# Designing an antibody Fv against a DUF2513 protein

The target was a DUF2513 domain-containing protein from Hyphomicrobiales.

Target sequence (residues cited without a prefix): MKRDMDLIRLLLLEIEEKHDGTGRAVNVQVDGRPRDEVTEHLFMLAEAGLIEGRDASHLQGRNFLVLRMTWNGHEFLDGIRDPKIWAETKEGAKKVGAFSLDVFSAIAKGIVKKKIADLSGVEIDL

Starting Fv (heavy chain H: and light chain L:, each numbered sequentially): VH: EVQLVESGGGLVQPGGSLRLSCAASGFNVRNRAMHWVRQAPGKGLEWVGWIQSKYEYTNYADSVKGRFTISADTSKNTAYLQMNSLRAEDTAVYYCARFPTLNYDDDDPDANVAYWGQGTLVTVSS VL: DIQMTQSPSSLSASVGDRVTITCRASQDVSYYLAWYQQKPGKAPKLLIYSADSLESGVPSRFSGSGSGTDFTLTISSLQPEDFATYYCQQQSSTPLTFGQGTKVEIK

In silico complex, binder last:
């Protein structure tokens, strides 16, 4: 199963929306995306340190229950939340031929840095 | 009861534009992926694209990418298909649809029911 | 893109016949396959979702099977109202492509 960066963004958005601060582990869904695909991406997000949760797999299937998004998860999502920034980030990743989280984050930070400079006239280092 | 009603079809010249509407009732379009599917006269079904309005996320078939835009107004519970640079091969009946969810943890008995509108005809002819 | 190939493109059958339609995906789609029935001038009607799950209100003579790349729709005893065009659709990844259709005609 290939990692789908669109699905990673959608999952982080859905986890943010569902998180209520109670510490309860929850199932996370994205309408129209296969359950197996969602589950594997949740495991990948946990391995990358973007979310915390619990492996609830059993003999009849894999499952992952989400507890929370981590600080790093929020930082990543905030860089790519805007659909226009996300589209530009994906185009940048295609041009360099690299699709790692670090590459996406670096490209997204570069786009945000440029936008801040254009809006304020002040260059900042992110 | 769930209903989908398309409108806005008609005759248009090549290169023209047309906007289709899909008015939904019985569910919130914010919570379900909304699909556009077309069928040229005497031909098969072709998926055009979708919107997940909760996330401002769209995806399109290659045949329409760059020319068509799917949007939604959640306050009116309506999805839209903006068609620009129309070509003769875009002549079709256009359906909006809600497909079964692929995440089976939802206890809504309606989750796996598909709904289609009755379609609206778009004719692109000089 | 995942290509969906139906066989046959058309068939002629008599009432009471067992009809089998196949659908092959160019890539593994797991169980994320739907079957639709369409009659002239009407919107498609869902018959089968998740490869083998019968939609509510669909007669039990319809059944679906398969997983991965090879799928089958079976009508165990064809009825007069079953003469229609049938489509498969994969729902594994966008674009959510349809098969070309299979027209079932009266013999």
């Amino acid at each position: 199963m290939k990692r789908d960066m669109d699905l990673i963004r959608l999952l982080l958005l859905e986890i943010e929306e569902k998180h209520d601060g109670t510490g309860r582990a929850v199932n996370v869904q994205v309408d129209g995306r296969p359950r197996d695909e969602v589950t594997e991406h949740l495991f990948m997000l946990a391995e990358a340190g973007l979310i915390e949760g619990r492996d609830a797999s059993h003999l009849q299937g894999r499952n992952f229950l989400v507890l929370r998004m981590t600080w790093n998860g929020h930082e990543f999502l905030d860089g790519i939340r805007d659909p226009k920034i996300w589209a530009e980030t994906k185009e940048g990743a295609k041009k360099v031929g690299a699709f790692s989280l670090d590459v996406f984050s670096a490209i997204a930070k570069g786009i945000v840095k440029k936008k801040i400079a254009d809006l304020s006239g002040v260059e900042i280092d992110l | 009861e769930v209903q989908l009603v398309e409108s806005g079809g008609g005759l248009v010249q090549p290169g023209g534009s047309l906007r289709l509407s899909c008015a939904a009732s019985g569910f919130n379009v914010r919570n379900r992926a909304m699909h556009w599917v077309r069928q040229a006269p005497g031909k098969g079904l072709e998926w055009v694209g979708w919107i997940q309005s909760k996330y401002e996320y769209t995806n399109y078939a290659d045949s329409v990418k760059g020319r068509f835009t799917i949007s939604a107004d959640t306050s009116k519970n309506t999805a839209y298909l903006q068609m620009n640079s129309l070509r003769a091969e875009d002549t079709a009946v256009y359906y909006c649809a809600r497909f079964p969810t692929l995440n089976y943890d939802d206890d809504d008995p309606d989750a796996n029911v598909a709904y289609w509108g009755q379609g609206t005809l778009v004719t692109v002819s000089s | 893109d995942i290509q969906m190939t139906q066989s046959p493109s058309s068939l002629s059958a008599s009432v009471g016949d067992r009809v089998t339609i196949t659908c092959r995906a160019s890539q593994d789609v797991s169980y994320y396959l739907a079957w639709y029935q369409q009659k002239p001038g009407k919107a498609p009607k869902l018959l089968i979702y998740s490869a083998d799950s019968l939609e509510s209100g669909v007669p039990s003579r319809f059944s679906g099977s398969g997983s991965g790349t090879d799928f089958t729709l079976t009508i165990s005893s064809l009825q007069p109202e079953d003469f229609a065009t049938y489509y498969c659709q994969q729902q594994s990844s966008t674009p959510l492509t349809f098969g070309q259709g299979t027209k079932v005609e009266i013999k």

All structures and outcomes here were computed, and none was confirmed by experiment.

## Candidate 1: H:Gln52Leu

Binding-wise, the H:Gln52Leu variant was predicted to improve on the starting design. In CDR-H2, glutamine had hydrogen-bonded to the backbone of target Asp31, whereas leucine only grazed Leu10, Val30 and Asp31. A compact nonpolar side chain may have suited Leu10 and Val30 well enough to outweigh the lost bond. This candidate became the incumbent, the design to build on and beat.

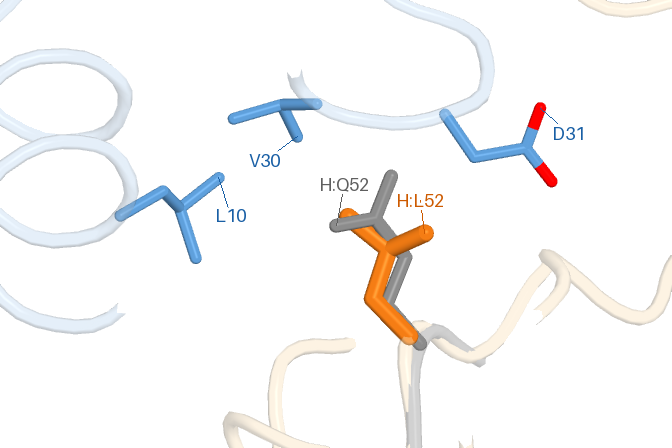
H:Gln52Leu near target Leu10, Val30 and Asp31, with the old side chain gray, the new one orange and target residues blue. Only one of the repeated predictions is pictured each time, with dashes for its possible hydrogen bonds; only those that persist from model to model count as bonds in the text.

## Candidate 2: H:Asn31Arg and H:Leu102Asn

Together, H:Asn31Arg and H:Leu102Asn made a far looser predicted binder than the incumbent. Position H:31 in CDR-H1 only brushed Asp31 with either side chain. In CDR-H3, H:Leu102 had rested against Gly32, Arg33 and Pro34 and hydrogen-bonded backbone to backbone with Arg35; asparagine merely skimmed Arg35. Lost packing was the likelier cause, although the substitutions were not separated. Both were dropped.

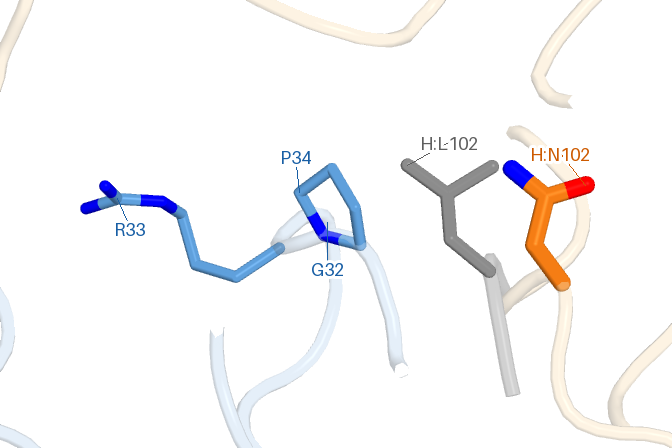
H:Leu102Asn beside target Gly32, Arg33 and Pro34.

## Candidate 3: H:Leu52Tyr and H:Tyr57Met

For H:Leu52Tyr with H:Tyr57Met, the computed binding verdict was strongly unfavorable. H:Tyr57 in CDR-H2 had lain against helical Asp6 and Leu10, hydrogen-bonding to Asp6. The variant could not be placed reliably on the target. Crowding at H:52, loss of the ring and hydroxyl at H:57, or both might have been responsible. The incumbent stayed.

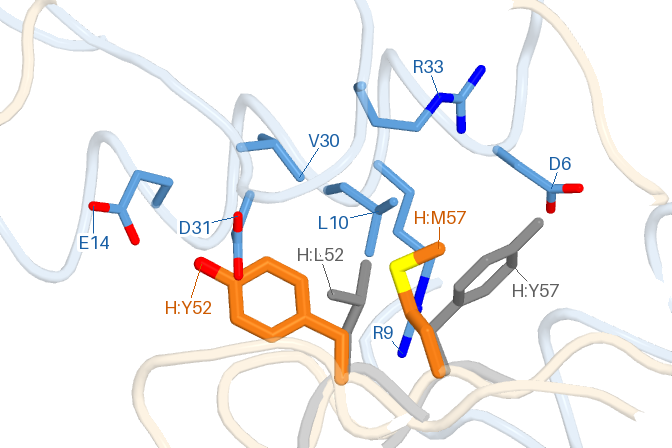
H:Leu52Tyr and H:Tyr57Met overlaid on the earlier pose, near target Asp6, Leu10, Val30 and Asp31.

## Candidate 4: H:Asn103Tyr

With H:Asn103Tyr, binding was expected to be severely compromised. The CDR-H3 asparagine had leaned on Gln29 in a target loop, and the variant yielded no dependable complex. The larger ring may have been hard to accommodate in this version of CDR-H3, and the candidate was discarded.

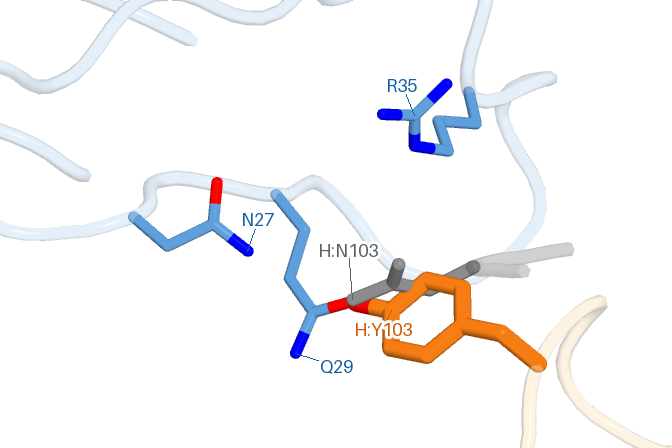
H:Asn103Tyr overlaid on the earlier pose, near target Asn27, Gln29 and Arg35.

## Candidate 5: H:Leu52Arg

In predicted binding, the H:Leu52Arg variant was greatly impaired. Leucine had lightly touched Leu10, Val30 and Asp31; with arginine, the Fv's placement became uncertain. Despite the nearby acidic Asp31, a long, charged side chain seemed unsuited to this partly nonpolar spot. Leucine was retained.

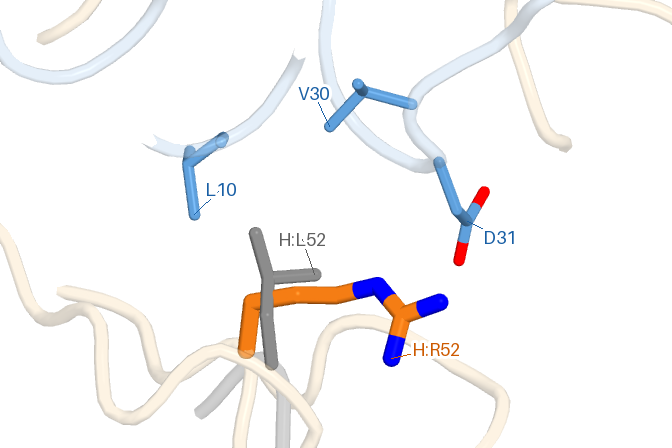
H:Leu52Arg beside target Leu10, Val30 and Asp31.

## Candidate 6: H:Thr101Lys

H:Thr101Lys was predicted to make the Fv a tighter binder than the incumbent. Both threonine and lysine at this CDR-H3 position made only glancing contact with Asp31, so the contacts did not explain the gain. Longer-range attraction between lysine and that carboxylate was one possibility. The substitution joined H:Leu52 in the incumbent.

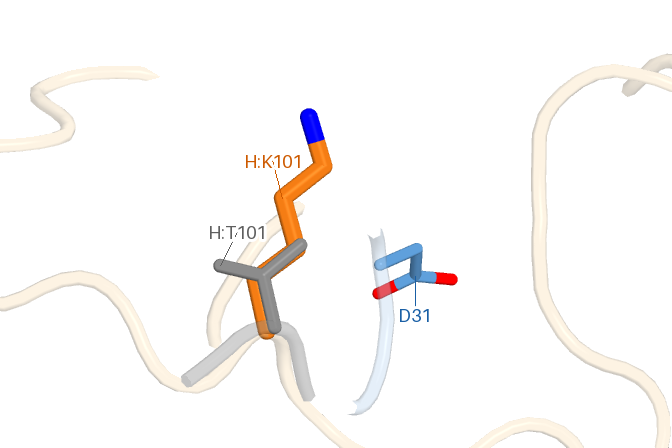
H:Thr101Lys near target Asp31.

## Candidate 7: H:Leu102Met

The modelled binding verdict on H:Leu102Met was unfavorable. Leucine had covered Gly32, Arg33 and Pro34, while methionine held no consistent contact. H:Lys101 newly settled against Asp31, but that did not compensate. Hydrophobicity alone seemed insufficient, suggesting that leucine's branched shape fitted this loop better than a flexible chain. The incumbent stood.

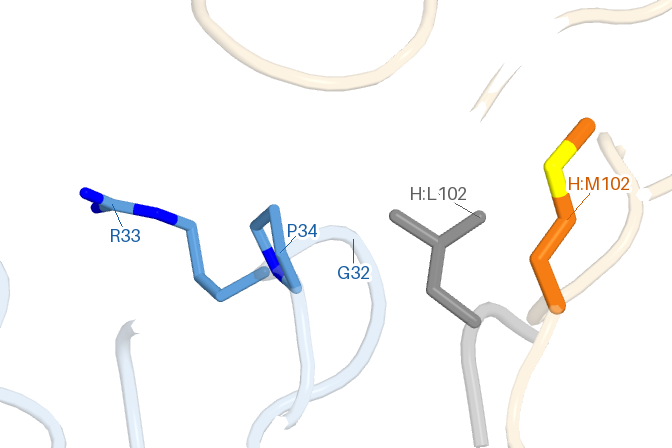
H:Leu102Met beside target Gly32, Arg33 and Pro34.

## Candidate 8: H:Arg32Tyr

Introducing H:Arg32Tyr was expected to compromise binding badly. The CDR-H1 arginine had pressed against Asp31 and formed a salt bridge with it, whereas the variant had no trustworthy docking arrangement. A neutral tyrosine could not replace that charge pairing, which plausibly explained the loss. Arginine stayed.

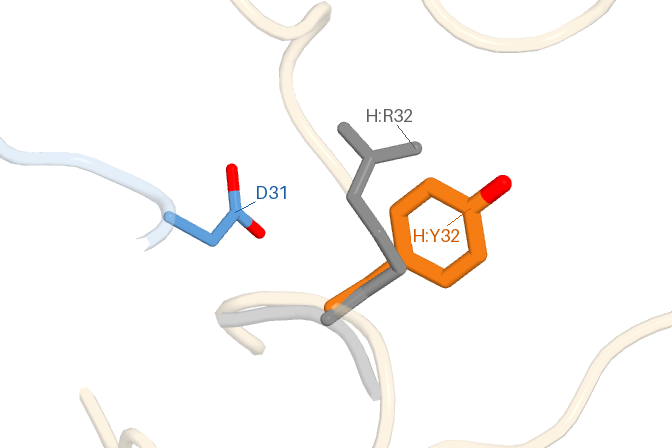
H:Arg32Tyr overlaid on the earlier pose, near target Asp31.

## Candidate 9: H:Asn103Gln

Binding-wise, the H:Asn103Gln variant was computed to be essentially unchanged. Asparagine had both touched and hydrogen-bonded to Gln29. The longer glutamine lay against Gln29 and Arg35 and bonded instead to the backbone of Val30 and Arg33, while L:Tyr32 gained packing against Asp36. The cost of desolvating and ordering a flexible polar side chain may have offset these contacts. The substitution was not adopted.

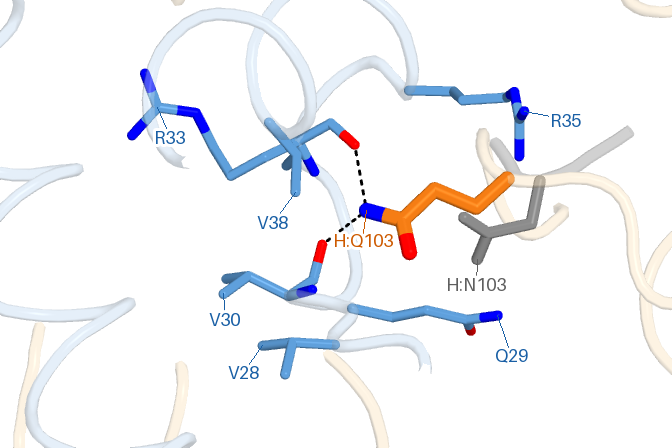
H:Asn103Gln among target Gln29, Val30, Arg33 and Arg35.

## Candidate 10: L:Tyr32Arg

Relative to the incumbent, L:Tyr32Arg gave a much looser predicted binder. The CDR-L1 tyrosine had sat against Pro34 and hydrogen-bonded to the Arg35 backbone. With arginine, no convincing complex emerged. Aromatic rings pack well against proline, and losing that fit may have mattered, as may placing a positive charge near Arg35. Tyrosine was kept.

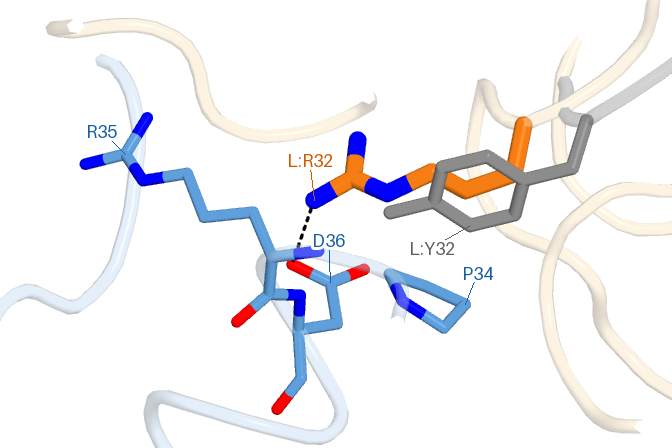
L:Tyr32Arg beside target Pro34, Arg35 and Asp36.

## Candidate 11: H:Asn103Tyr and H:Pro109Asp

For H:Asn103Tyr paired with H:Pro109Asp, the predicted binding verdict was favorable. Tyrosine gave up asparagine's hydrogen bond to Gln29 but spread its packing across Gln29 and Arg35. Elsewhere, L:Tyr32 gained packing against Asp36, and H:Lys54 lost a salt bridge to Glu17. Neither proline nor aspartate at H:109, also in CDR-H3, maintained contact with the target.

The same tyrosine had fared very poorly in candidate 4, which lacked both H:Lys101 and H:Asp109. Either or both might have helped the loop accommodate the ring, so no single substitution could take the credit. This candidate became the incumbent.

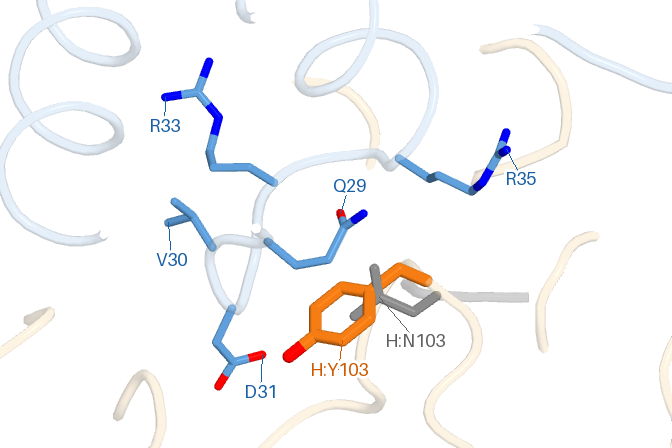
H:Asn103Tyr among target Gln29, Val30, Asp31, Arg33 and Arg35.

## Candidate 12: L:Tyr32Lys

With L:Tyr32Lys in place, binding was expected to suffer greatly. Tyrosine had nestled against Pro34 and Asp36, hydrogen-bonding to Asp36 and the Arg35 backbone. The lysine variant's position on the target was unresolved. As with arginine, a possible charge pairing with Asp36 apparently could not replace the ring and hydroxyl. The incumbent remained.

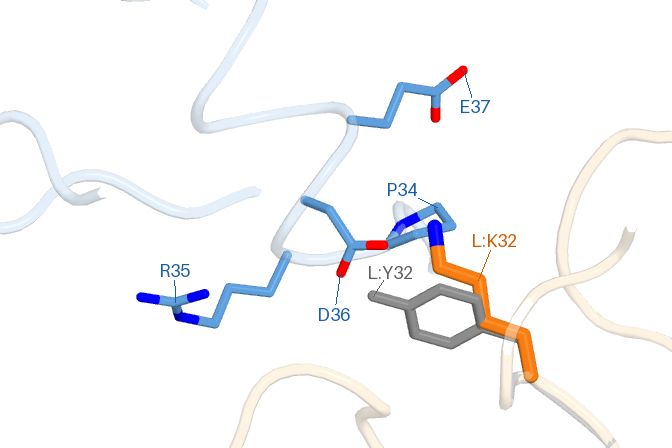
L:Tyr32Lys overlaid on the earlier pose, near target Pro34, Arg35, Asp36 and Glu37.

## Candidate 13: H:Leu52Gln and H:Tyr103Asn

In modelled binding, the variant with H:Leu52Gln and H:Tyr103Asn was heavily impaired. In the incumbent, H:Leu52 rested against Leu10, and H:Tyr103 against Gln29 and Arg35. Restoring both starting amides left no reliable binding mode. This suggested that H:Lys101 and H:Asp109 needed packing from at least one of these sites, without showing which. Neither reversion was kept.

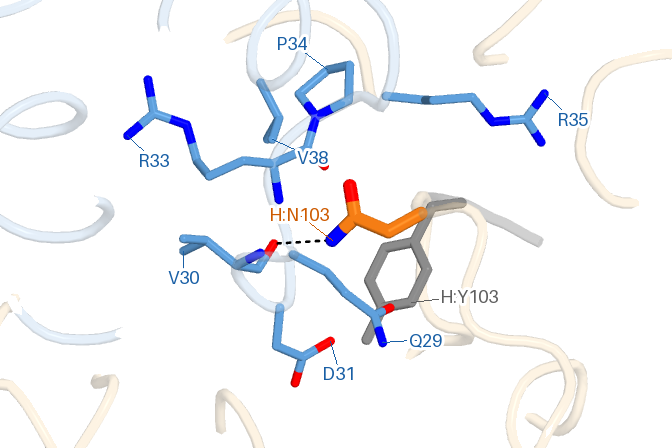
H:Tyr103Asn among target Gln29, Val30, Arg33 and Arg35.

## Candidate 14: H:Tyr57Arg

H:Tyr57Arg was predicted to make the Fv a far looser binder than the incumbent. Tyrosine had covered Asp6 and Leu10 and hydrogen-bonded to Asp6, while the variant could not be positioned with confidence. Together with candidate 3, this was consistent with the helix preferring a flat ring with a polar tip. Repulsion from nearby Arg9 might also have contributed. The incumbent was retained.

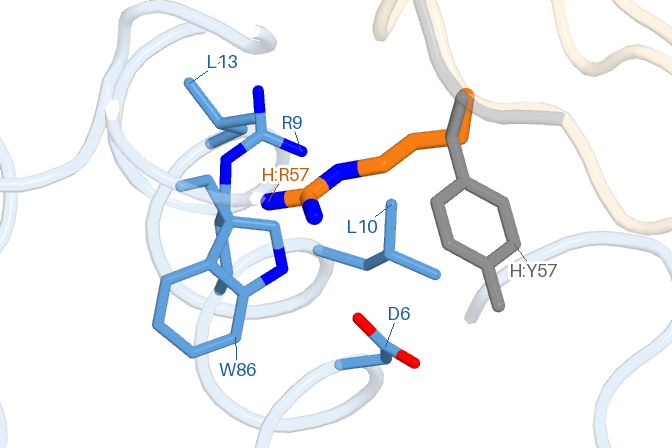
H:Tyr57Arg overlaid on the earlier pose, near target Asp6, Arg9, Leu10, Leu13 and Trp86.

## The resulting design and the target's preferences

Candidate 11 was the best overall, carrying H:Gln52Leu, H:Thr101Lys, H:Asn103Tyr and H:Pro109Asp. Its interface was confidently modelled, and its predicted binding was far better than the starting design's.

Final Fv: VH: EVQLVESGGGLVQPGGSLRLSCAASGFNVRNRAMHWVRQAPGKGLEWVGWILSKYEYTNYADSVKGRFTISADTSKNTAYLQMNSLRAEDTAVYYCARFPKLYYDDDDDDANVAYWGQGTLVTVSS VL: DIQMTQSPSSLSASVGDRVTITCRASQDVSYYLAWYQQKPGKAPKLLIYSADSLESGVPSRFSGSGSGTDFTLTISSLQPEDFATYYCQQQSSTPLTFGQGTKVEIK

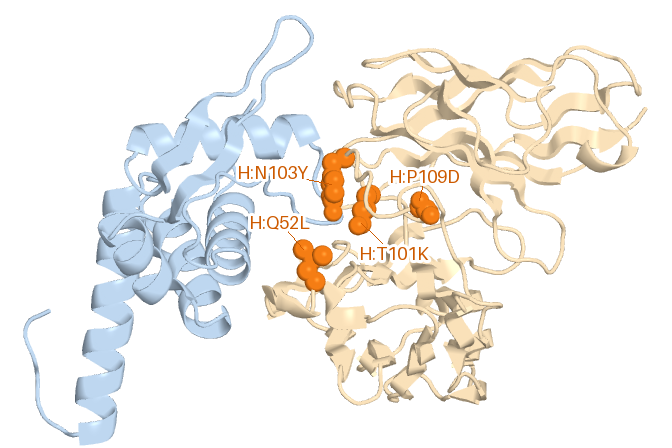
The final complex, with the target pale blue, the Fv pale orange and the substituted side chains as orange spheres.

Along the target's Gln29 to Asp36 stretch, the predictions favored a positive H:Arg32 opposite Asp31, a branched H:Leu102 over Gly32 to Pro34, and an aromatic, hydrogen-bonding L:Tyr32 at Pro34 to Asp36. They favored tyrosine at H:103 only alongside H:Lys101 and H:Asp109. On the neighboring helix, they preferred a compact nonpolar H:Leu52 by Leu10 and the ring of H:Tyr57 over Asp6 and Leu10. H:Arg30, H:Ala33, H:Trp50, H:Lys54, H:Tyr55 and H:Glu56 also contacted the target but were never varied.

The predictions argued against tyrosine at H:32 and against trading H:Leu102 for a flexible or polar residue. They also disfavored positive side chains at H:52, H:57 and L:32, even though each lay near a target aspartate.